# Editing a nanobody against bacterial thioredoxin

Target, bacterial thioredoxin: MAASLEEFIRSSSTPVFVDFWADWCGPCKMVAPSVKKLAGEFKGRLTVVKVNVDQQPAAASRFQVQGIPALMLFKGGEKVWSTAGAVPYPQLKQAVESALR

Starting nanobody, numbered sequentially along its chain: QVQLQESGGGLVQAGGSLRLSCTTSGRTLNNYLMSWFRQAPGEEREFVGAIFWSDGRTYYADSVKGRFTISRDNAKNTFYLQMNSLKTEDTAVYYCAALRIEDGYLDLDEYDYWGQGTQVTVSS

Here is the predicted structure of the unmutated complex.
């Protein structure tokens, strides 16, 4: 089931933003509204995928997720931005805008 | 609740073509990712490709890129898998599936609705 994430990232004609999270992660819940806002603002130009690391441990391992929240942005199959931990919305927006240029 | 029904499966020779259809029951699909999966006997279910209903963007597994295309017909609430240059390894039961996009997010592990499947058999 996790095999489709890598294929999705490679095949996407738009950038893919990945939010690695878990139910037990308080900071994940704090960043969730910002990721939701990002998905809405860039609808049609960005694909946002969330990955529960407890349900998808192979995906978390393959993307070398060491702590959550882990936020990653891919363009053309390549990771072009990432962060560990919650970050403010303007930082998320700037990362996406740079990838869309 | 969305109900999905595949059709168009059958027997085809290698190198041939086949078009599968997935008809949905009566609901707007604008907030859905619609996908094709396949499963050969004794194997795990494998992603084939997908289409965002709202804007028509498509995604394909590497094993089918260039050979398979997905399209949709909004008026019929139907989307298609056109399979060209078929190989014996394409033999499988093909399923359509629907994933609701909630607040702009996709959870690719939890498709909400699945069809019953249609058999595609590619003979040499």
């Amino acid at each position: 089931m996790a095999a489709s994430l890598e294929e999705f990232i490679r095949s996407s004609s738009t950038p893919v933003f990945v939010d690695f999270w878990a139910d037990w992660c308080g900071p994940c819940k704090m960043v969730a509204p910002s990721v939701k806002k990002l998905a809405g603002e860039f609808k049609g130009r960005l694909t946002v995928v969330k990955v529960n690391v407890d349900q998808q441990p192979a995906a978390a391992s393959r993307f070398q997720v060491q702590g959550i929240p882990a936020l990653m942005l891919f363009k053309g199959g390549e990771k072009v931005w990432s962060t560990a931990g919650a970050v403010p919305y303007p930082q998320l927006k700037q990362a996406v805008e740079s990838a869309l240029r | 609740q969305v109900q999905l029904q595949e059709s168009g499966g059958g027997l085809v020779q290698a190198g041939g073509s086949l078009r599968l259809s997935c008809t949905t029951s009566g609901r707007t699909l604008n907030n859905y990712l619609m996908s094709w999966f396949r499963q050969a006997p004794g194997e795990e279910r494998e992603f084939v490709g997908a289409i965002f209903w709202s804007d028509g963007r498509t995604y394909y597994a590497d094993s089918v890129k260039g050979r398979f295309t997905i399209s949709r017909d909004n008026a019929k609430n139907t989307f298609y898998l056109q399979m060209n240059s078929l190989k014996t390894e394409d033999t499988a039961v093909y399923y359509c599936a629907a994933l609701r996009i909630e607040d702009g997010y996709l959870d690719l592990d939890e498709y909400d609705y699945w069809g019953q499947g249609t058999q595609v058999t590619v003979s040499s």

All structures and binding outcomes here are computed predictions, not measurements.

## Trial 1: D103E

Asp103, in the binder's CDR3 loop, forms a salt bridge with Lys36 on a target helix. What happens when D103E lengthens the side chain but keeps its charge?

Prediction: The variant underperforms the starting design in silico and has no reliable pose. The salt bridge may depend on reach as well as charge.

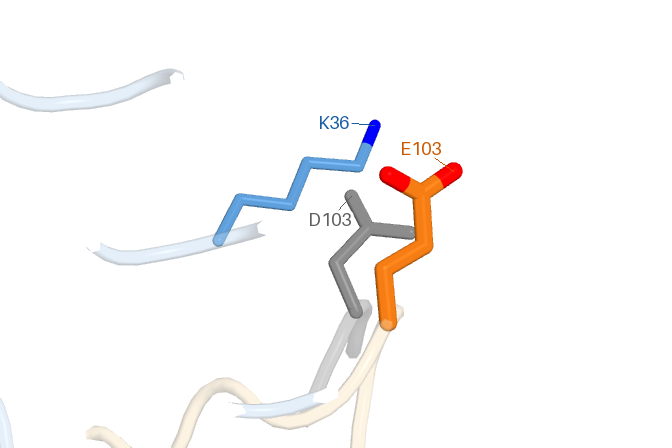
D103E laid onto the earlier pose near target Lys36, with the old side chain gray, the new one orange and the target blue. These views use one predicted model apiece and draw its polar contacts as dashes; the text follows the consensus of the predictions, so the two can differ.

## Trial 2: D107Y and D109W

In CDR3, Asp107 grazes target Lys50 and Asp109 hydrogen-bonds to target Gln56. How do two aromatic replacements fare?

Prediction: The predicted effect is negative, and the binder cannot be placed confidently. Added bulk or a lost hydrogen bond could be responsible.

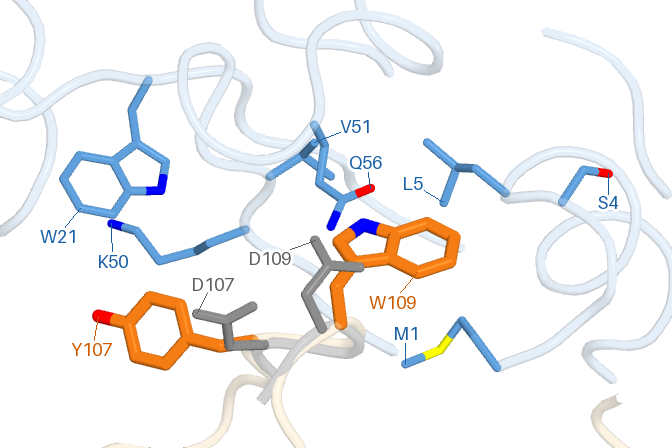
D107Y and D109W, with target residues including Leu5, Lys50 and Gln56.

## Trial 3: Y105E and L106V

CDR3's Tyr105 lies against target Val35, Lys36, Val48 and Lys50 and hydrogen-bonds to the Ala32 backbone. Binder Leu106 touches target Phe8 and Val49 while pairing backbones with Val48 and Lys50. What follows from an acid at 105 and a shorter side chain at 106?

Prediction: The pair outperforms the starting design in silico, and this variant becomes the parent sequence for further edits.

Val106 keeps the backbone pairing and the Val49 contact. Glu105 rests against target Lys36, Val48 and Lys50, where the lysines may offset repulsion from nearby target Asp19, though neither edit is tested alone. The pose shifts, bringing binder Leu33 onto target Phe8 and binder Phe52 onto target Ser11 and Ser12. Binder Arg57, Tyr59 and Asp62 lose links to target Thr47, Ser12 and Arg10, respectively.

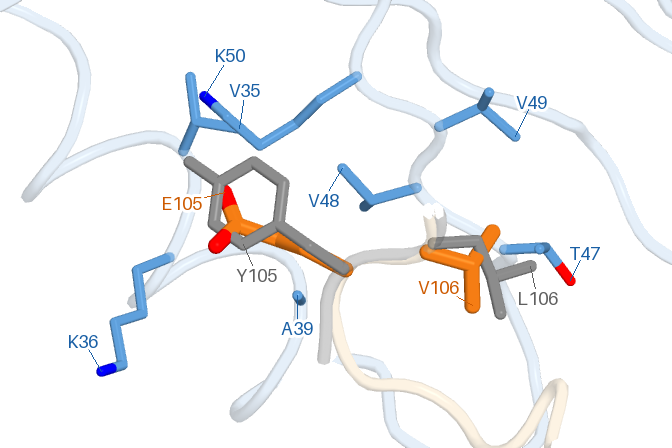
Y105E and L106V, with target residues including Lys36, Val48, Val49 and Lys50.

## Trial 4: D55T

Asp55 in CDR2 only brushes Ser13, in a target loop. Does an uncharged threonine make a difference?

Prediction: D55T has a positive predicted effect and is kept. Thr55 touches Ser13 just as lightly, while binder Tyr59 gains contact with target Ser11. Removing the charge may help CDR2 settle.

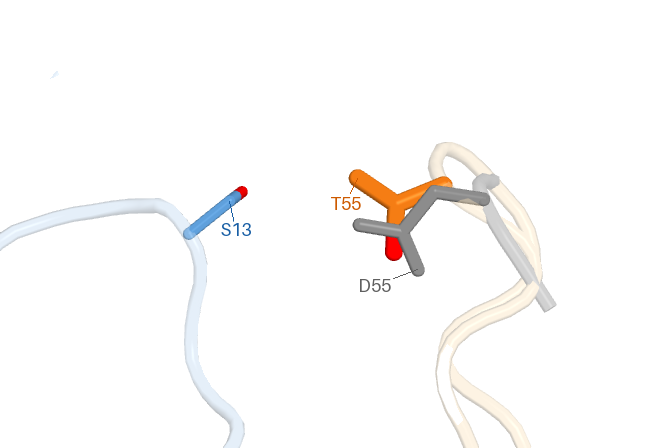
D55T beside target Ser13.

## Trial 5: Y59Q

CDR2's Tyr59 covers Glu7, Phe8 and Ser11 on a target helix. What if a flexible amide replaces its ring?

Prediction: Y59Q underperforms the parent sequence in silico. Gln59 hydrogen-bonds to target Ser11 and the Phe8 backbone, but the pose moves and binder Phe52 leaves target Phe8, Ser11 and Ser12. The new bonds apparently do not repay the lost aromatic packing.

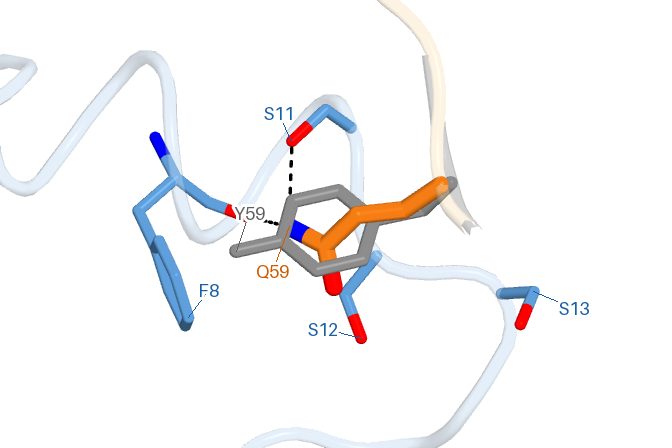
Y59Q near target Phe8, Ser11, Ser12 and Ser13, with the old binder laid onto the new pose.

## Trial 6: I101L and D109S

Within CDR3, Ile101 scarcely reaches target Phe8, and Asp109 rests on and hydrogen-bonds to target Gln56. What comes of reshaping the first and making the second small and neutral?

Prediction: Together the edits outperform the parent sequence in silico, and both carry forward. Leu101 now sits against Phe8, and Ser109 retains a hydrogen bond to Gln56. Closer hydrophobic packing, the removed charge or both could account for the gain.

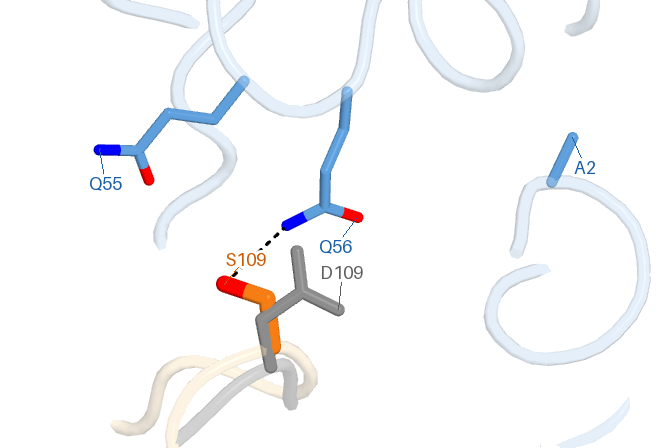
D109S with target Ala2, Gln55 and Gln56.

## Trial 7: D103Y

CDR3's Asp103 now makes only glancing contact with target Lys43. How does tyrosine do here?

Prediction: The predicted effect is neutral, and the edit is not kept. Tyr103 leans on Lys43, so an added contact does not guarantee a gain.

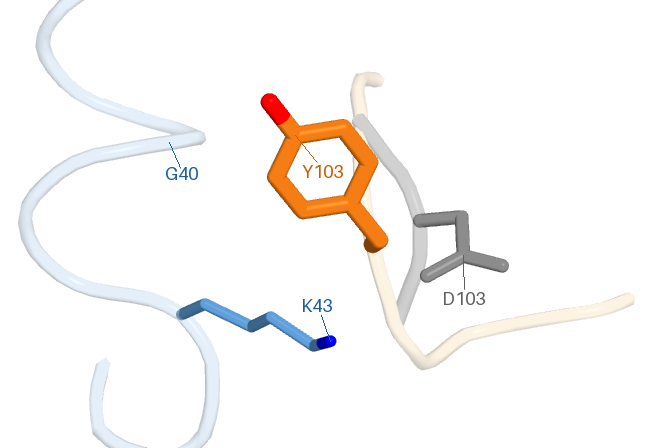
D103Y with target Gly40 and Lys43.

## Trial 8: T55G

Thr55 in CDR2 skims target Ser13. Does removing its side chain matter?

Prediction: The variant roughly matches the parent sequence in silico, so Thr55 stays. Gly55 makes no lasting target contact, suggesting that D55T helps by removing aspartate more than by adding threonine.

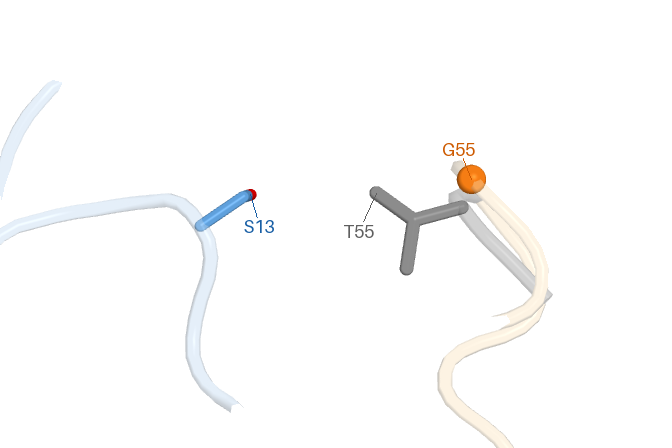
T55G beside target Ser13.

## Trial 9: Y59L

Binder Tyr59 still lies across target Glu7, Phe8 and Ser11. Can hydrophobic leucine fill that role?

Prediction: Y59L underperforms by a wide margin in silico. Leu59 reaches Glu7 and Phe8 but loses Ser11. Taken with Y59Q, this suggests that the helix favors a broad ring with a polar tip over polarity or hydrophobicity alone.

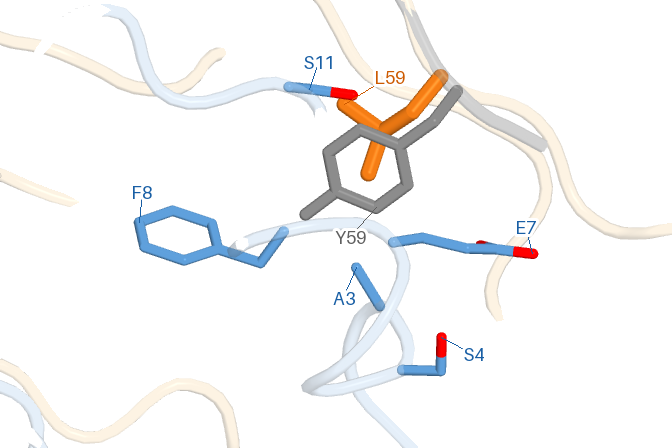
Y59L with target residues including Glu7, Phe8 and Ser11.

## Trial 10: E105W

CDR3's Glu105 contacts target Lys36, Val48 and Lys50, and by now forms a salt bridge with Lys50. What does a large aromatic side chain do in its place?

Prediction: The predicted effect is negative. Trp105 touches the same residues but cannot form the salt bridge, which points to charge as the useful feature.

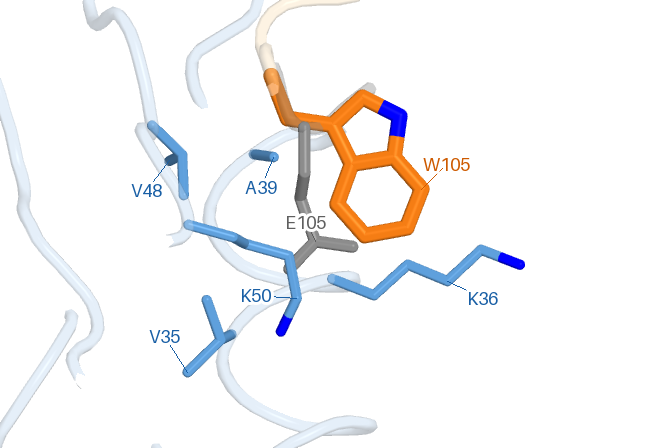
E105W with target residues including Lys36, Val48 and Lys50.

## Trial 11: F52N

Phe52 in CDR2 presses against target Phe8, Ser11 and Ser12. Does a small polar amide suit this partly polar patch?

Prediction: F52N greatly underperforms the parent sequence in silico. Asn52 holds no steady contact and the pose shifts. Polar links form elsewhere, but binder Leu101 leaves target Phe8 and binder Glu105 loses its salt bridge. The ring probably helps position the whole nanobody.

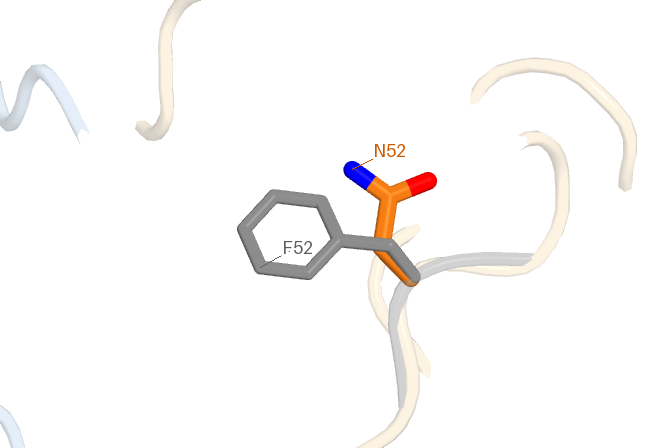
F52N, with the old binder laid onto the new pose and no target residue close enough to draw.

## Trial 12: F52Q and S109Y

Binder Phe52 covers target Phe8, Ser11 and Ser12, while binder Ser109 hydrogen-bonds to target Gln56. What about a longer amide at 52 and a ring at 109?

Prediction: The predicted effect is strongly negative, and no dependable pose emerges. Losing Phe52 is a plausible cause, given F52N, but Tyr109 may contribute.

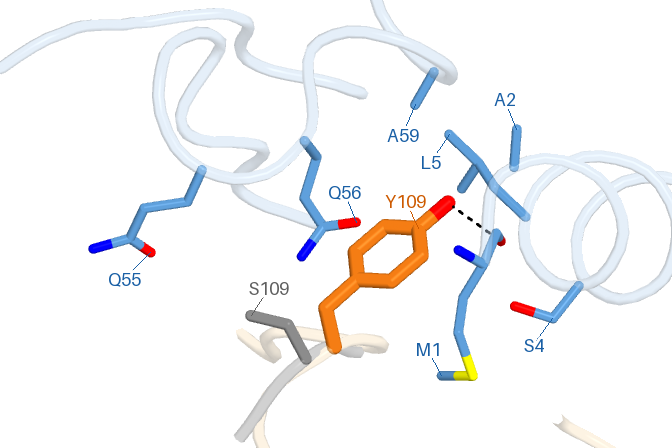
S109Y with target residues including Leu5, Gln55 and Gln56.

## Trial 13: E105Y and D107P

In CDR3, Glu105 pairs with the charge of target Lys50, and Asp107 lightly touches target Lys50 and Gln56. How does restoring Tyr105 work alongside a proline at 107?

Prediction: This pair underperforms heavily in silico, leaving the pose uncertain. Tyrosine cannot make the salt bridge, and proline may distort the neighboring backbone pairing at binder Val106. Their shares cannot be separated.

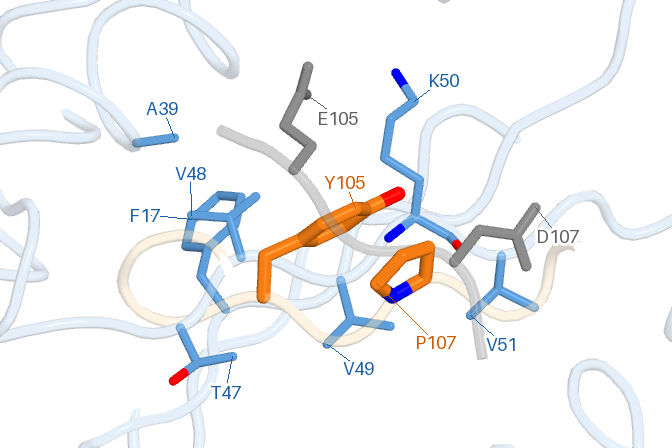
E105Y and D107P laid onto the earlier pose, with target residues including Val48, Val49 and Lys50.

## Trial 14: F52R and E105Y

Binder Phe52 meets the patch around target Phe8, and binder Glu105 bridges to target Lys50. What results from a positive charge at 52 and tyrosine at 105?

Prediction: A large negative effect is predicted, with no trustworthy placement of the binder. The likely reason is that aromatic packing and a salt bridge disappear together.

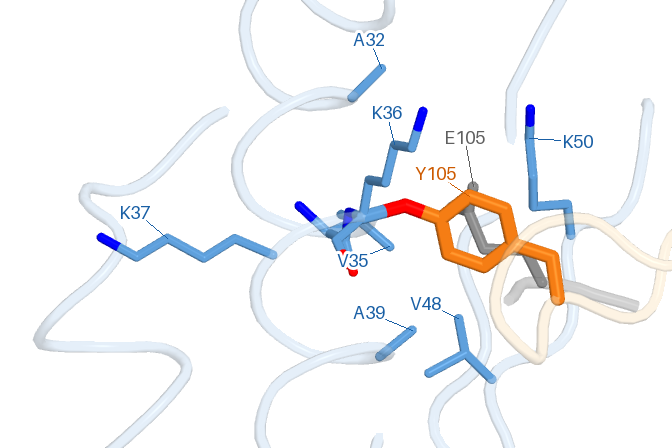
E105Y with target residues including Val35, Lys36, Val48 and Lys50.

## Trial 15: F52I and D107N

Binder Phe52 rests on target Phe8, Ser11 and Ser12, and binder Asp107 grazes target Lys50 and Gln56. What if 52 stays hydrophobic and 107 keeps its size but loses its charge?

Prediction: In silico, the variant underperforms severely and finds no convincing pose. Branched isoleucine may be a poor substitute for a flat ring, although Asn107 could share the blame.

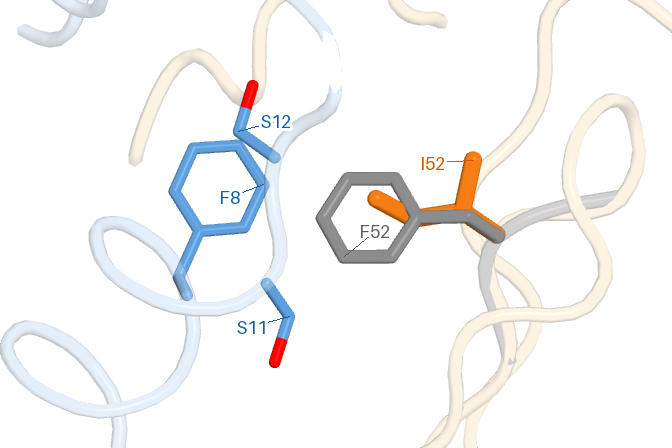
F52I laid onto the earlier pose, with target Phe8, Ser11 and Ser12.

## Trial 16: L101A and S109N

In CDR3, Leu101 touches target Phe8 and Ser109 hydrogen-bonds to target Gln56. What happens when the first shrinks and the second grows?

Prediction: The predicted effect is sharply negative, and the pose is unresolved. Alanine is probably too short to reach Phe8, but the effect of Asn109 is not isolated.

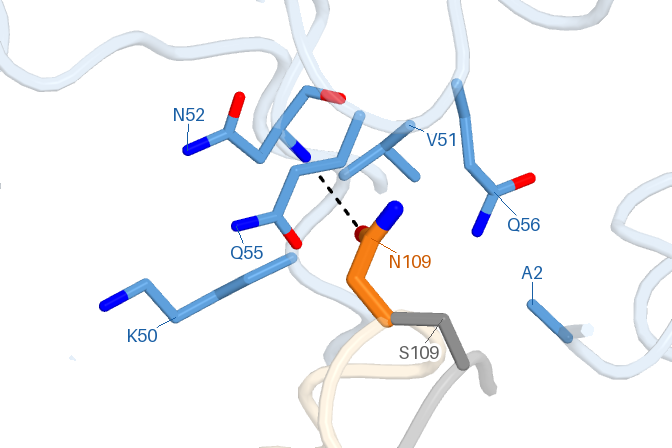
S109N with target residues including Asn52, Gln55 and Gln56.

## Trial 17: E102D

CDR3's Glu102 is only just in contact with Lys43, in a target loop. Does a shorter acid change anything?

Prediction: E102D outperforms the parent sequence in silico and is kept. Asp102 settles against Lys43, perhaps because the less flexible side chain holds its charge near the lysine, though no salt bridge is modelled.

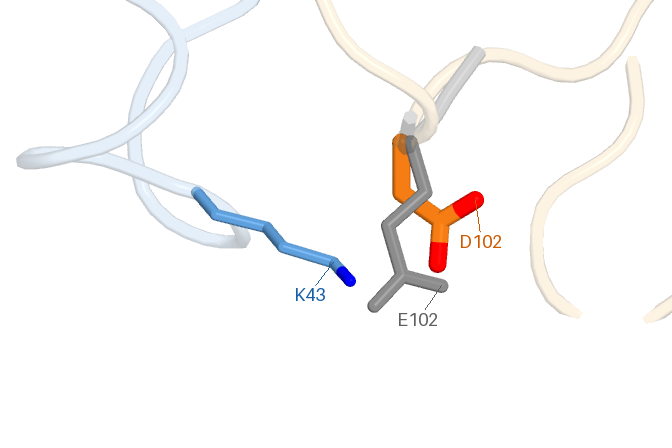
E102D beside target Lys43.

## The resulting design

The best design carries D55T, I101L, E102D, Y105E, L106V and D109S. It far outperforms the starting nanobody in silico, and its interface is predicted with confidence.

Final sequence: QVQLQESGGGLVQAGGSLRLSCTTSGRTLNNYLMSWFRQAPGEEREFVGAIFWSTGRTYYADSVKGRFTISRDNAKNTFYLQMNSLKTEDTAVYYCAALRLDDGEVDLSEYDYWGQGTQVTVSS

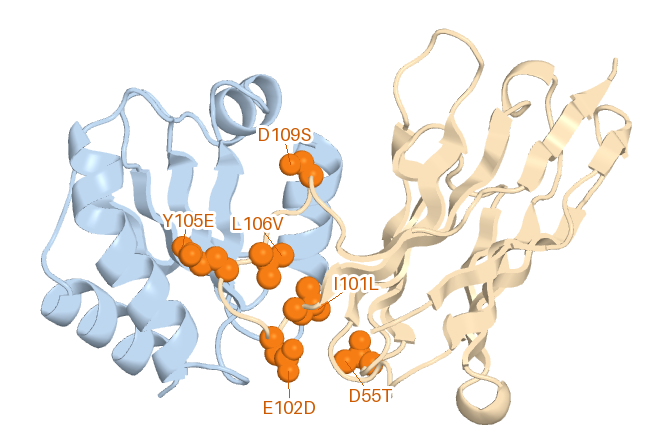
The whole final complex, with the target pale blue, the binder pale orange and side chains that differ from the start as orange spheres.

## What this target wants from a binder

The predictions favor a hydrophobic cluster around target Phe8, built from binder Leu33, Phe52, Tyr59, Leu101 and Leu108. Single edits make the clearest case for aromatic rings at 52 and 59. On the same target helix, Ser4 meets framework Phe47, and Glu7 forms a salt bridge with framework Lys65.

In CDR3, they favor a compact hydrophobic residue at 106 whose backbone pairs with the target strand at Val48 and Lys50, an acid at 105 for target Lys50, and a short acid at 102 beside target Lys43. A small polar residue fits at 109, though it is only tested alongside another edit. CDR2 position 55 does better with threonine or glycine than with aspartate.

The predictions argue against removing either ring or exchanging Glu105 for an aromatic residue. Paired edits also cast doubt on shrinking Leu101, replacing Asp107 or adding bulk at 109. Even swaps between acids need checking site by site, since D103E and E102D have opposite predicted effects.